# Reading an antibody interface on a pyridoxamine 5'-phosphate oxidase-like domain

An antibody that sits on this site has to satisfy two kinds of surface at once. One part is a nonpolar patch on neighboring strands, which calls for greasy side chains. Around it lie charged residues of both signs and polar loops, where a buried group without a suitable partner is costly.

The target is a pyridoxamine 5'-phosphate oxidase N-terminal domain-containing protein from Candidatus Wolfebacteria. The binder is an antibody Fv, a heavy variable domain (H:) paired with a light one (L:). Residues with a prefix belong to the binder, and residues without one belong to the target. Numbering simply runs along each chain as shown, not by an antibody scheme.

Target sequence: MNLTEKQKELLNRRKVVALATASKDADPQVTFVEINLVEDDDLVFTDNQMTTARNNILENGKVVLMAFEQDYGYCLKLFGTAQYHTGGERFEYVKHLADNEGFSPRAAVVITIEHVIEFS

Starting design: VH: QVQLLQSGAELVRPGSSVKISCKASGYDFTRAYIHWVKQRPGQGLEWIGQIFLFLGEVHYNGNFRDKATLTADKSSSTAYMHLSSLTSEDSAVYFCARQLVSRPYNFYWGQGTLVTVSA VL: DIQMTQSPASLSVSVGETVTITCRASENIDDGLIWYQQKQGKSPQLLVYAADNLLDGVPSRFSGSGSGTQYSLKINSLQSEDFGSYYCQHAYDEPITFGAGTKLEIK

Val16, Phe32, Val33 and Phe68 form the nonpolar patch. Arg14, Lys15 and Glu34 bring charge to its edge, and the loop residues Asn48, Gln49 and Thr51 offer polar groups nearby. In the starting model, CDR-H1 and CDR-H2 covered the patch, CDR-H3 reached from it to the loops, and the light chain touched the loop side.

Every structure here is a model, and every effect on binding is a computed interface score, not an experimental result. The starting design was the first baseline, and each variant was compared with the baseline of its time.

## 1. H:F54L and L:D30Q

This variant combined H:F54L in CDR-H2 with L:D30Q in CDR-L1. It underperformed the baseline by a wide margin in silico, so the baseline stayed. H:Phe54 had packed on Arg14, Val16 and Phe68, while its backbone hydrogen-bonded to Arg14. L:Asp30 had packed on Thr51 and hydrogen-bonded to Thr51 and Thr52. The variant's placement on the target was too uncertain for its new contacts to be read. Leucine is smaller than phenylalanine and has no ring, so it may have filled the patch less well, but the two mutations were not separated.

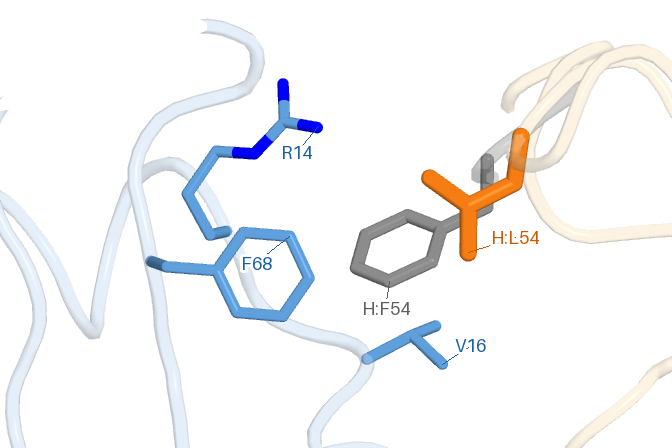
H:F54L near Arg14, Val16 and Phe68, with the old side chain in gray, the new one in orange and the target's residues in blue. In every panel, a dashed line is a polar contact in that particular model; the discussion ignores those that don't recur across predictions.

## 2. H:S102Y

Here a single mutation, H:S102Y, changed the middle of CDR-H3. It was computed to be strongly unfavorable, and the baseline was kept. H:Ser102 had packed on Glu34, at the edge of the nonpolar patch. With tyrosine there, the model no longer settled on a reliable arrangement. A likely reason is size: a small side chain was replaced by a bulky ring at a position close to the target.

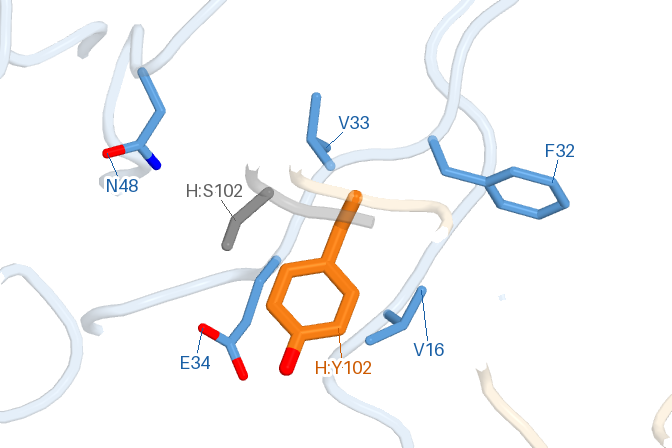
H:S102Y beside Val16, Phe32, Val33, Glu34 and Asn48.

## 3. H:F52Y and H:F54Y

Two CDR-H2 phenylalanines were changed together, as H:F52Y and H:F54Y. The pair was far less favorable than the baseline by computation and was not carried forward. H:Phe52 had packed on Phe32, and H:Phe54 on Arg14, Val16 and Phe68. Again, no trustworthy binding arrangement emerged. Tyrosine keeps the aromatic ring but adds a polar hydroxyl, which may have suited this largely nonpolar patch poorly. The variant cannot say which of the two positions mattered more.

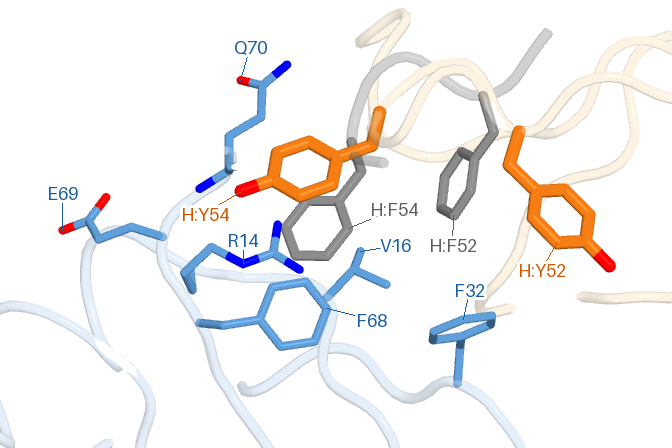
H:F52Y and H:F54Y facing Arg14, Val16, Phe32, Phe68, Glu69 and Gln70.

## 4. H:L55P

The next variant carried H:L55P, also in CDR-H2. Its predicted binding fell far below that of the baseline, which remained in place. H:Leu55 had packed on two target aromatics, Phe32 and Phe68. The model of the proline variant was too unsure to show what replaced those contacts. Proline is smaller than leucine and restricts the backbone, so either the lost bulk or a changed loop shape could plausibly be responsible.

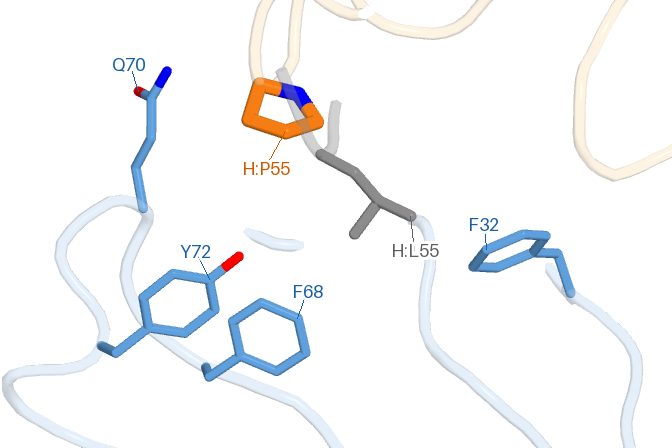
H:L55P near Phe32, Phe68, Gln70 and Tyr72.

## 5. H:F54K and L:Y49H

This variant joined H:F54K in CDR-H2 to L:Y49H in the light-chain framework. In silico it underperformed heavily, and the baseline did not change. H:Phe54 had the contacts already described, with Arg14, Val16 and Phe68, and L:Tyr49 had packed on Gln49. Neither replacement could be assigned dependable contacts. Lysine would bring a positive charge toward Arg14 and into a nonpolar patch, a plausible source of trouble, although L:Y49H may have contributed.

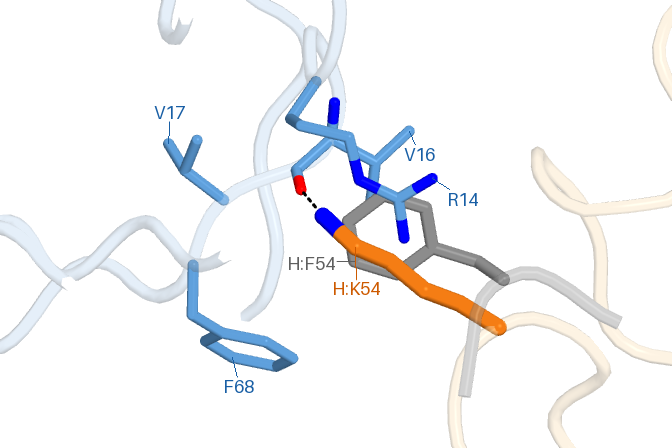
H:F54K near Arg14, Val16, Val17 and Phe68.

## 6. H:R103N

A single CDR-H3 mutation, H:R103N, was tested next. It outperformed the baseline by a wide margin in silico and became the new baseline. H:Arg103 had packed on Asn48, Gln49 and Phe103, and its side chain had hydrogen-bonded to Asn100 and to the backbone of Asp99. Asparagine kept both hydrogen bonds and the packing on Asn48 and Phe103.

The binder also shifted on the target. H:Leu100 now packed on Asp99, while H:Ser102 hydrogen-bonded to Asp99 and, through its backbone, to Asn48. In exchange, hydrogen bonds from H:Phe54 to Arg14 and from H:Tyr105 and H:Asn106 to Gln49 were lost. The gain probably reflects a shorter, neutral side chain that met the same polar partners while letting the loop settle differently.

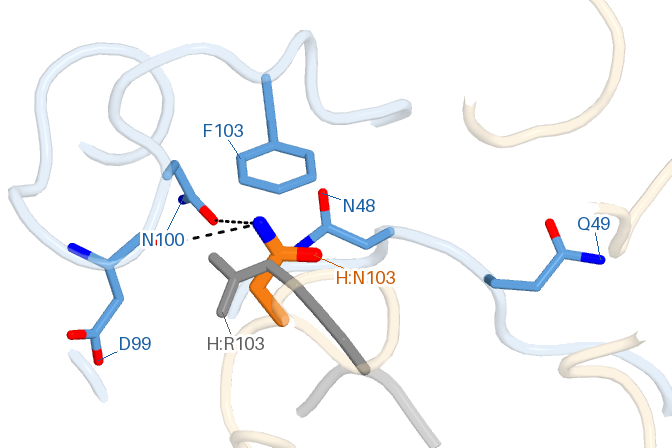
H:R103N among Asn48, Gln49, Asp99, Asn100 and Phe103.

## 7. H:G56D and H:N103Q

Built on the new baseline, this variant paired H:G56D in CDR-H2 with H:N103Q in CDR-H3. The combination was computed to be unfavorable, and the baseline stood. H:Gly56 had made no steady contact, whereas H:Asp56 hydrogen-bonded to Gln70. H:Gln103 still packed on Asn48 and Phe103 and hydrogen-bonded to Asn48 and Asn100, but it gave up the bond to the backbone of Asp99. Packing of H:Val101 on Phe32 and of L:Tyr92 on Thr51 also disappeared. Glutamine's extra length may have cost the Asp99 contact, but the drop cannot be assigned to either mutation alone.

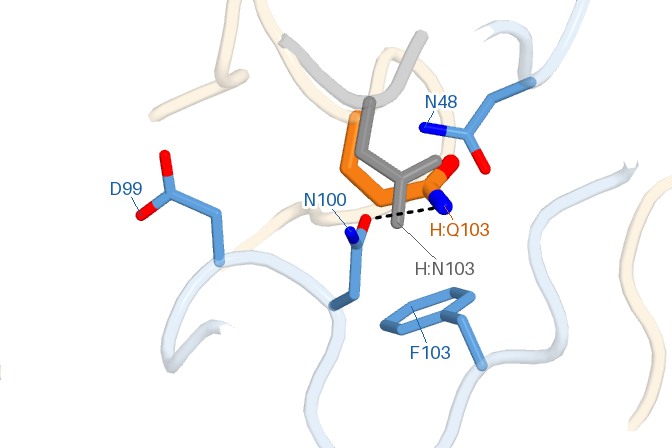
H:N103Q near Asn48, Asp99, Asn100 and Phe103.

## 8. H:Y105F

H:Y105F removed one hydroxyl from CDR-H3. The computed result was about level with the baseline, which was retained. H:Tyr105 had packed on Asn48, Gln49 and Phe103 and hydrogen-bonded to Gln49. Phenylalanine kept the packing on Gln49 and Phe103 but lost the hydrogen bond and the contact with Asn48. The shared aromatic ring apparently supplied most of what this position offered.

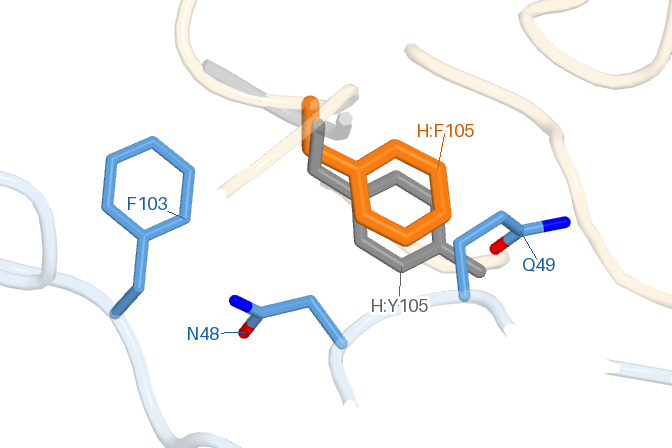
H:Y105F beside Asn48, Gln49 and Phe103.

## 9. H:N103F

This variant returned to CDR-H3 with H:N103F. It was computed to be far less favorable than the baseline and was set aside. H:Asn103 had hydrogen-bonded to Asn100 and to the backbone of Asp99. Phenylalanine kept the packing on Asn48 and Phe103 but lost both hydrogen bonds, as a nonpolar side chain must.

The binder shifted as well. H:Arg31 moved out of contact with Lys15, packed on Glu34 and formed a salt bridge with Asp99, while H:Ser102 gained packing on Val33 and H:Leu55 lost Phe68. Those gains did not make up the deficit, which probably stemmed from the missing polar contacts.

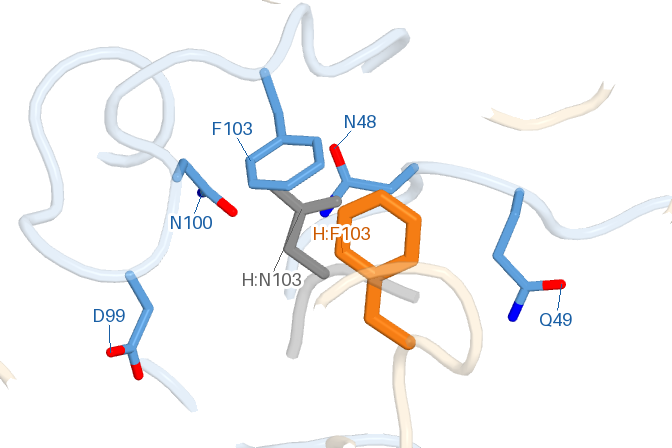
H:N103F near Asn48, Gln49, Asp99, Asn100 and Phe103.

## 10. H:F54W

At the CDR-H2 position facing the nonpolar patch, H:F54W put in a larger aromatic. The variant matched the baseline closely in silico, and the baseline was kept. Both side chains packed on Arg14 and Val16. Tryptophan lost the contact with Phe68, while H:Arg31 gained packing on Glu34. A broad, mostly nonpolar ring seems to have been an adequate stand-in for phenylalanine.

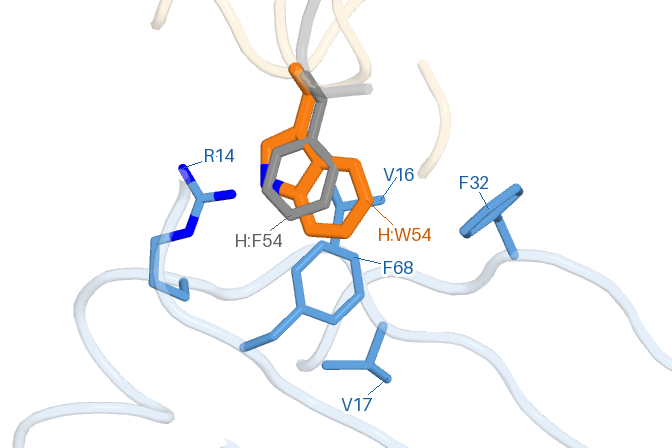
H:F54W near Arg14, Val16, Val17, Phe32 and Phe68.

## 11. H:V101L and H:Y105F

Two CDR-H3 mutations, H:V101L and H:Y105F, were combined. Their joint effect was computed to be negligible, so the baseline did not move. H:Leu101 packed on Val16, Phe32 and Val33, just as valine had. H:Phe105 again kept Gln49 and Phe103 while losing Asn48 and the hydrogen bond to Gln49. Elsewhere, L:Asp30 gained a salt bridge with Arg106, but H:Leu55 lost Phe68 and H:Ser102 lost its packing on Asp99. Both valine and leucine are nonpolar, which fits the unchanged contacts at position 101.

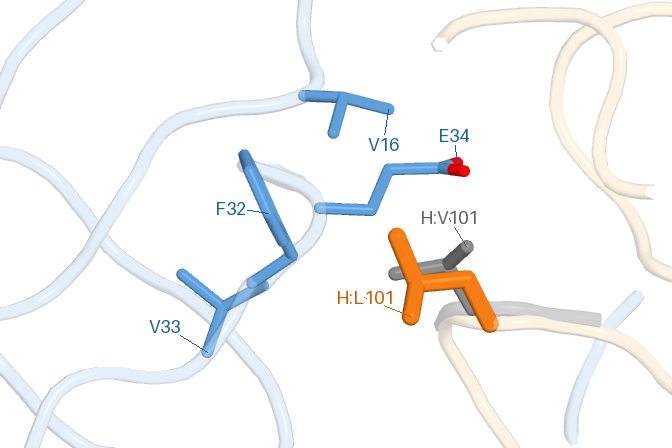
H:V101L against Val16, Phe32, Val33 and Glu34.

## 12. L:Y49I and L:L55F

This variant changed only the light chain, with L:Y49I in the framework and L:L55F in CDR-L2. It underperformed by a wide margin in silico, leaving the baseline in place. In the current baseline, L:Tyr49 packed on Phe103 and hydrogen-bonded to the backbone of Ser104. Isoleucine kept the packing but could not make the hydrogen bond. L:Phe55 packed on Gly102 and Phe103 as leucine had, and L:Leu46 gained contact with Phe103. The lost hydrogen bond is a reasonable suspect, but this pair alone did not prove it.

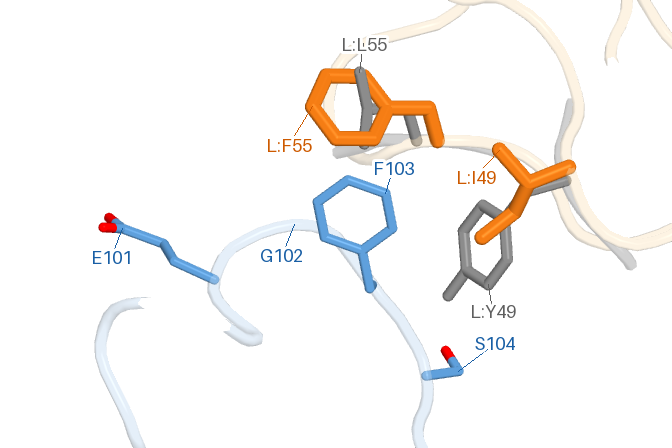
L:Y49I and L:L55F near Glu101, Gly102, Phe103 and Ser104.

## 13. H:L55I and L:G32N

H:L55I in CDR-H2 was joined by L:G32N in CDR-L1. Together they outperformed the baseline in silico, by a clear but not large margin, and the variant became the new baseline. H:Ile55 packed on Phe32 and Phe68 exactly as leucine had. L:Gly32 had only grazed Gln49, and L:Asn32 made similarly marginal contact with Gln49 and Thr51. H:Asn103 lost its packing on Phe103. These contacts do not explain the improvement, and neither mutation can claim it alone.

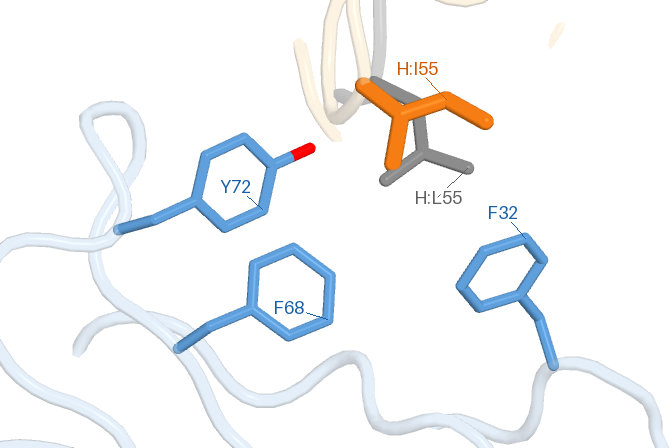
H:L55I facing Phe32, Phe68 and Tyr72.

## 14. H:Y105F and L:D30Y

On the updated baseline, H:Y105F was combined with L:D30Y in CDR-L1. The pair was computed to be neither better nor worse to any meaningful degree, and the baseline remained. H:Phe105 packed on Asn48, Gln49 and Phe103, as tyrosine had in this baseline. L:Tyr30 kept the packing on Thr51 that L:Asp30 had made, and H:Asn103 regained Phe103. The near-identical contacts fit the flat result.

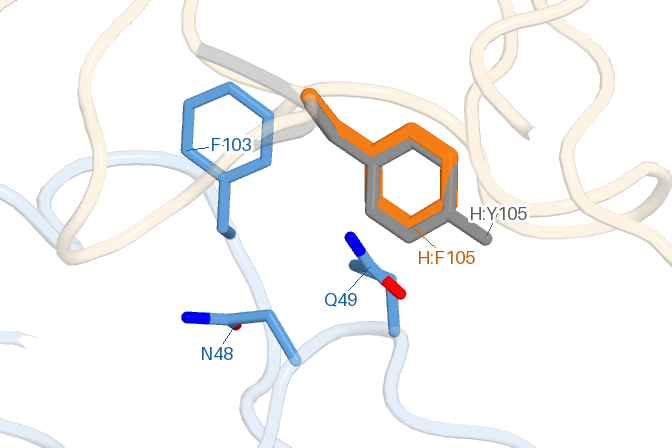
H:Y105F near Asn48, Gln49 and Phe103.

## 15. H:L100E and H:S102Y

Two CDR-H3 residues were altered here, through H:L100E and H:S102Y. The variant fell far short of the baseline in silico and was not adopted. H:Leu100 had packed on Asp99. H:Ser102 had packed on Glu34 and Asp99, with hydrogen bonds to Asp99 and, from its backbone, to Asn48. No dependable arrangement was predicted for the variant. Glutamate would place negative charge near Asp99, and tyrosine would again add bulk at position 102. Either could have hurt, and their shares are unknown.

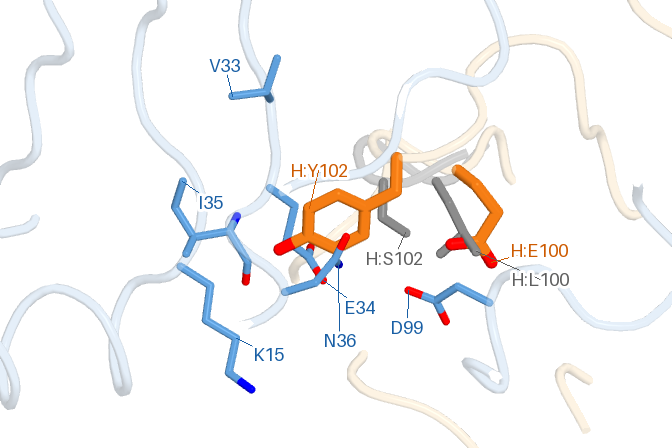
H:L100E and H:S102Y, laid onto the earlier design's pose, near Lys15, Val33, Glu34, Ile35, Asn36 and Asp99.

## 16. L:L55F and L:D56M

L:L55F was tested again, now beside L:D56M, both in CDR-L2. The computed outcome was essentially unchanged, and the baseline was kept. L:Phe55 packed on Gly102 and Phe103, as leucine had, and L:Leu46 again gained contact with Phe103. L:Met56 retained its packing on Gly102 and a hydrogen bond between the two backbones. Because that bond does not involve the side chain, it is unsurprising that it survived the mutation.

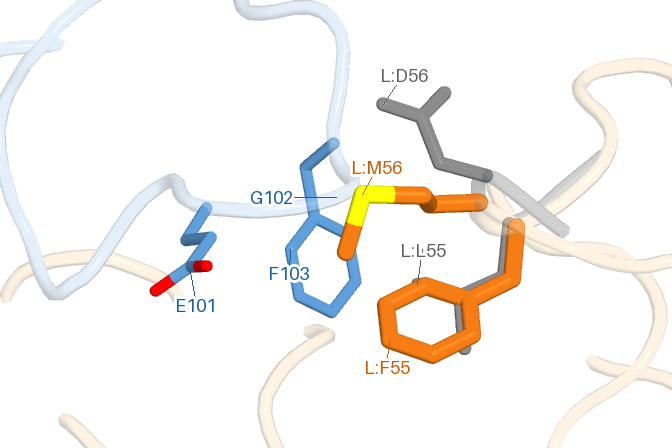
L:L55F and L:D56M near Glu101, Gly102 and Phe103.

## The best design overall

The best design was the baseline set by H:L55I with L:G32N, which also carried H:R103N. It was predicted to bind far better than the starting design, and its modelled interface was confident. Whether it binds in reality is unknown.

Final design: VH: QVQLLQSGAELVRPGSSVKISCKASGYDFTRAYIHWVKQRPGQGLEWIGQIFLFIGEVHYNGNFRDKATLTADKSSSTAYMHLSSLTSEDSAVYFCARQLVSNPYNFYWGQGTLVTVSA VL: DIQMTQSPASLSVSVGETVTITCRASENIDDNLIWYQQKQGKSPQLLVYAADNLLDGVPSRFSGSGSGTQYSLKINSLQSEDFGSYYCQHAYDEPITFGAGTKLEIK

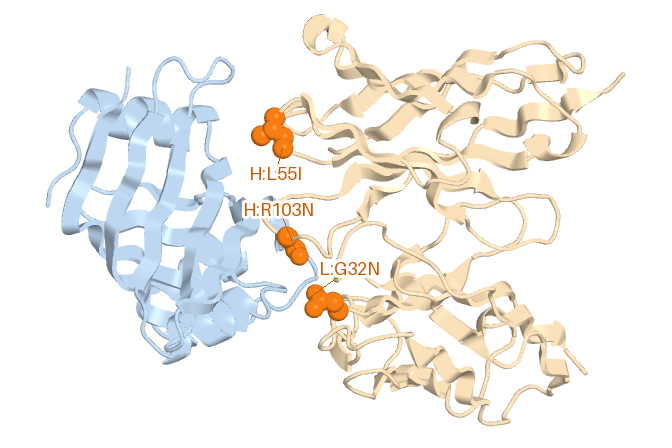
The whole final complex, with the target in pale blue, the binder in pale orange and the side chains that differ from the start as orange spheres.

## What this target wants from a binder

The predictions favored a nonpolar CDR-H2 over Val16, Phe32 and Phe68. At H:54, phenylalanine and tryptophan scored alike, while the variants with leucine, tyrosine or lysine did far worse, though each of those carried a second mutation. H:Phe52 packed on Phe32 and was changed only alongside H:54, so its own weight is unclear. Leucine or isoleucine suited H:55, and proline did not. Beside this patch, H:Arg31 formed a salt bridge with Glu34 and was never mutated.

CDR-H3 called for more precision. H:101 accepted valine or leucine against Val16, Phe32 and Val33. H:102 favored small serine, since tyrosine was strongly unfavorable even as a lone mutation. H:103 favored asparagine, short and polar, to meet Asp99 and Asn100. Arginine and phenylalanine were each far worse there, and glutamine was worse in company with H:G56D. H:105 needed an aromatic ring but apparently not its hydroxyl. Adding negative charge at H:100, near Asp99, looks risky, though it was never tested alone.

On the light chain, the predictions favored keeping L:Tyr49, which met Phe103 and the backbone of Ser104. Both variants that changed it did far worse, and since L:L55F was later tolerated beside L:D56M, suspicion falls more on L:Y49I. Positions L:55 and L:56 looked forgiving, and L:30 accepted tyrosine alongside H:Y105F. In short, the models favor nonpolar bulk on the strands, small and polar side chains where CDR-H3 meets Asp99 and Asn100, and no added bulk at H:102.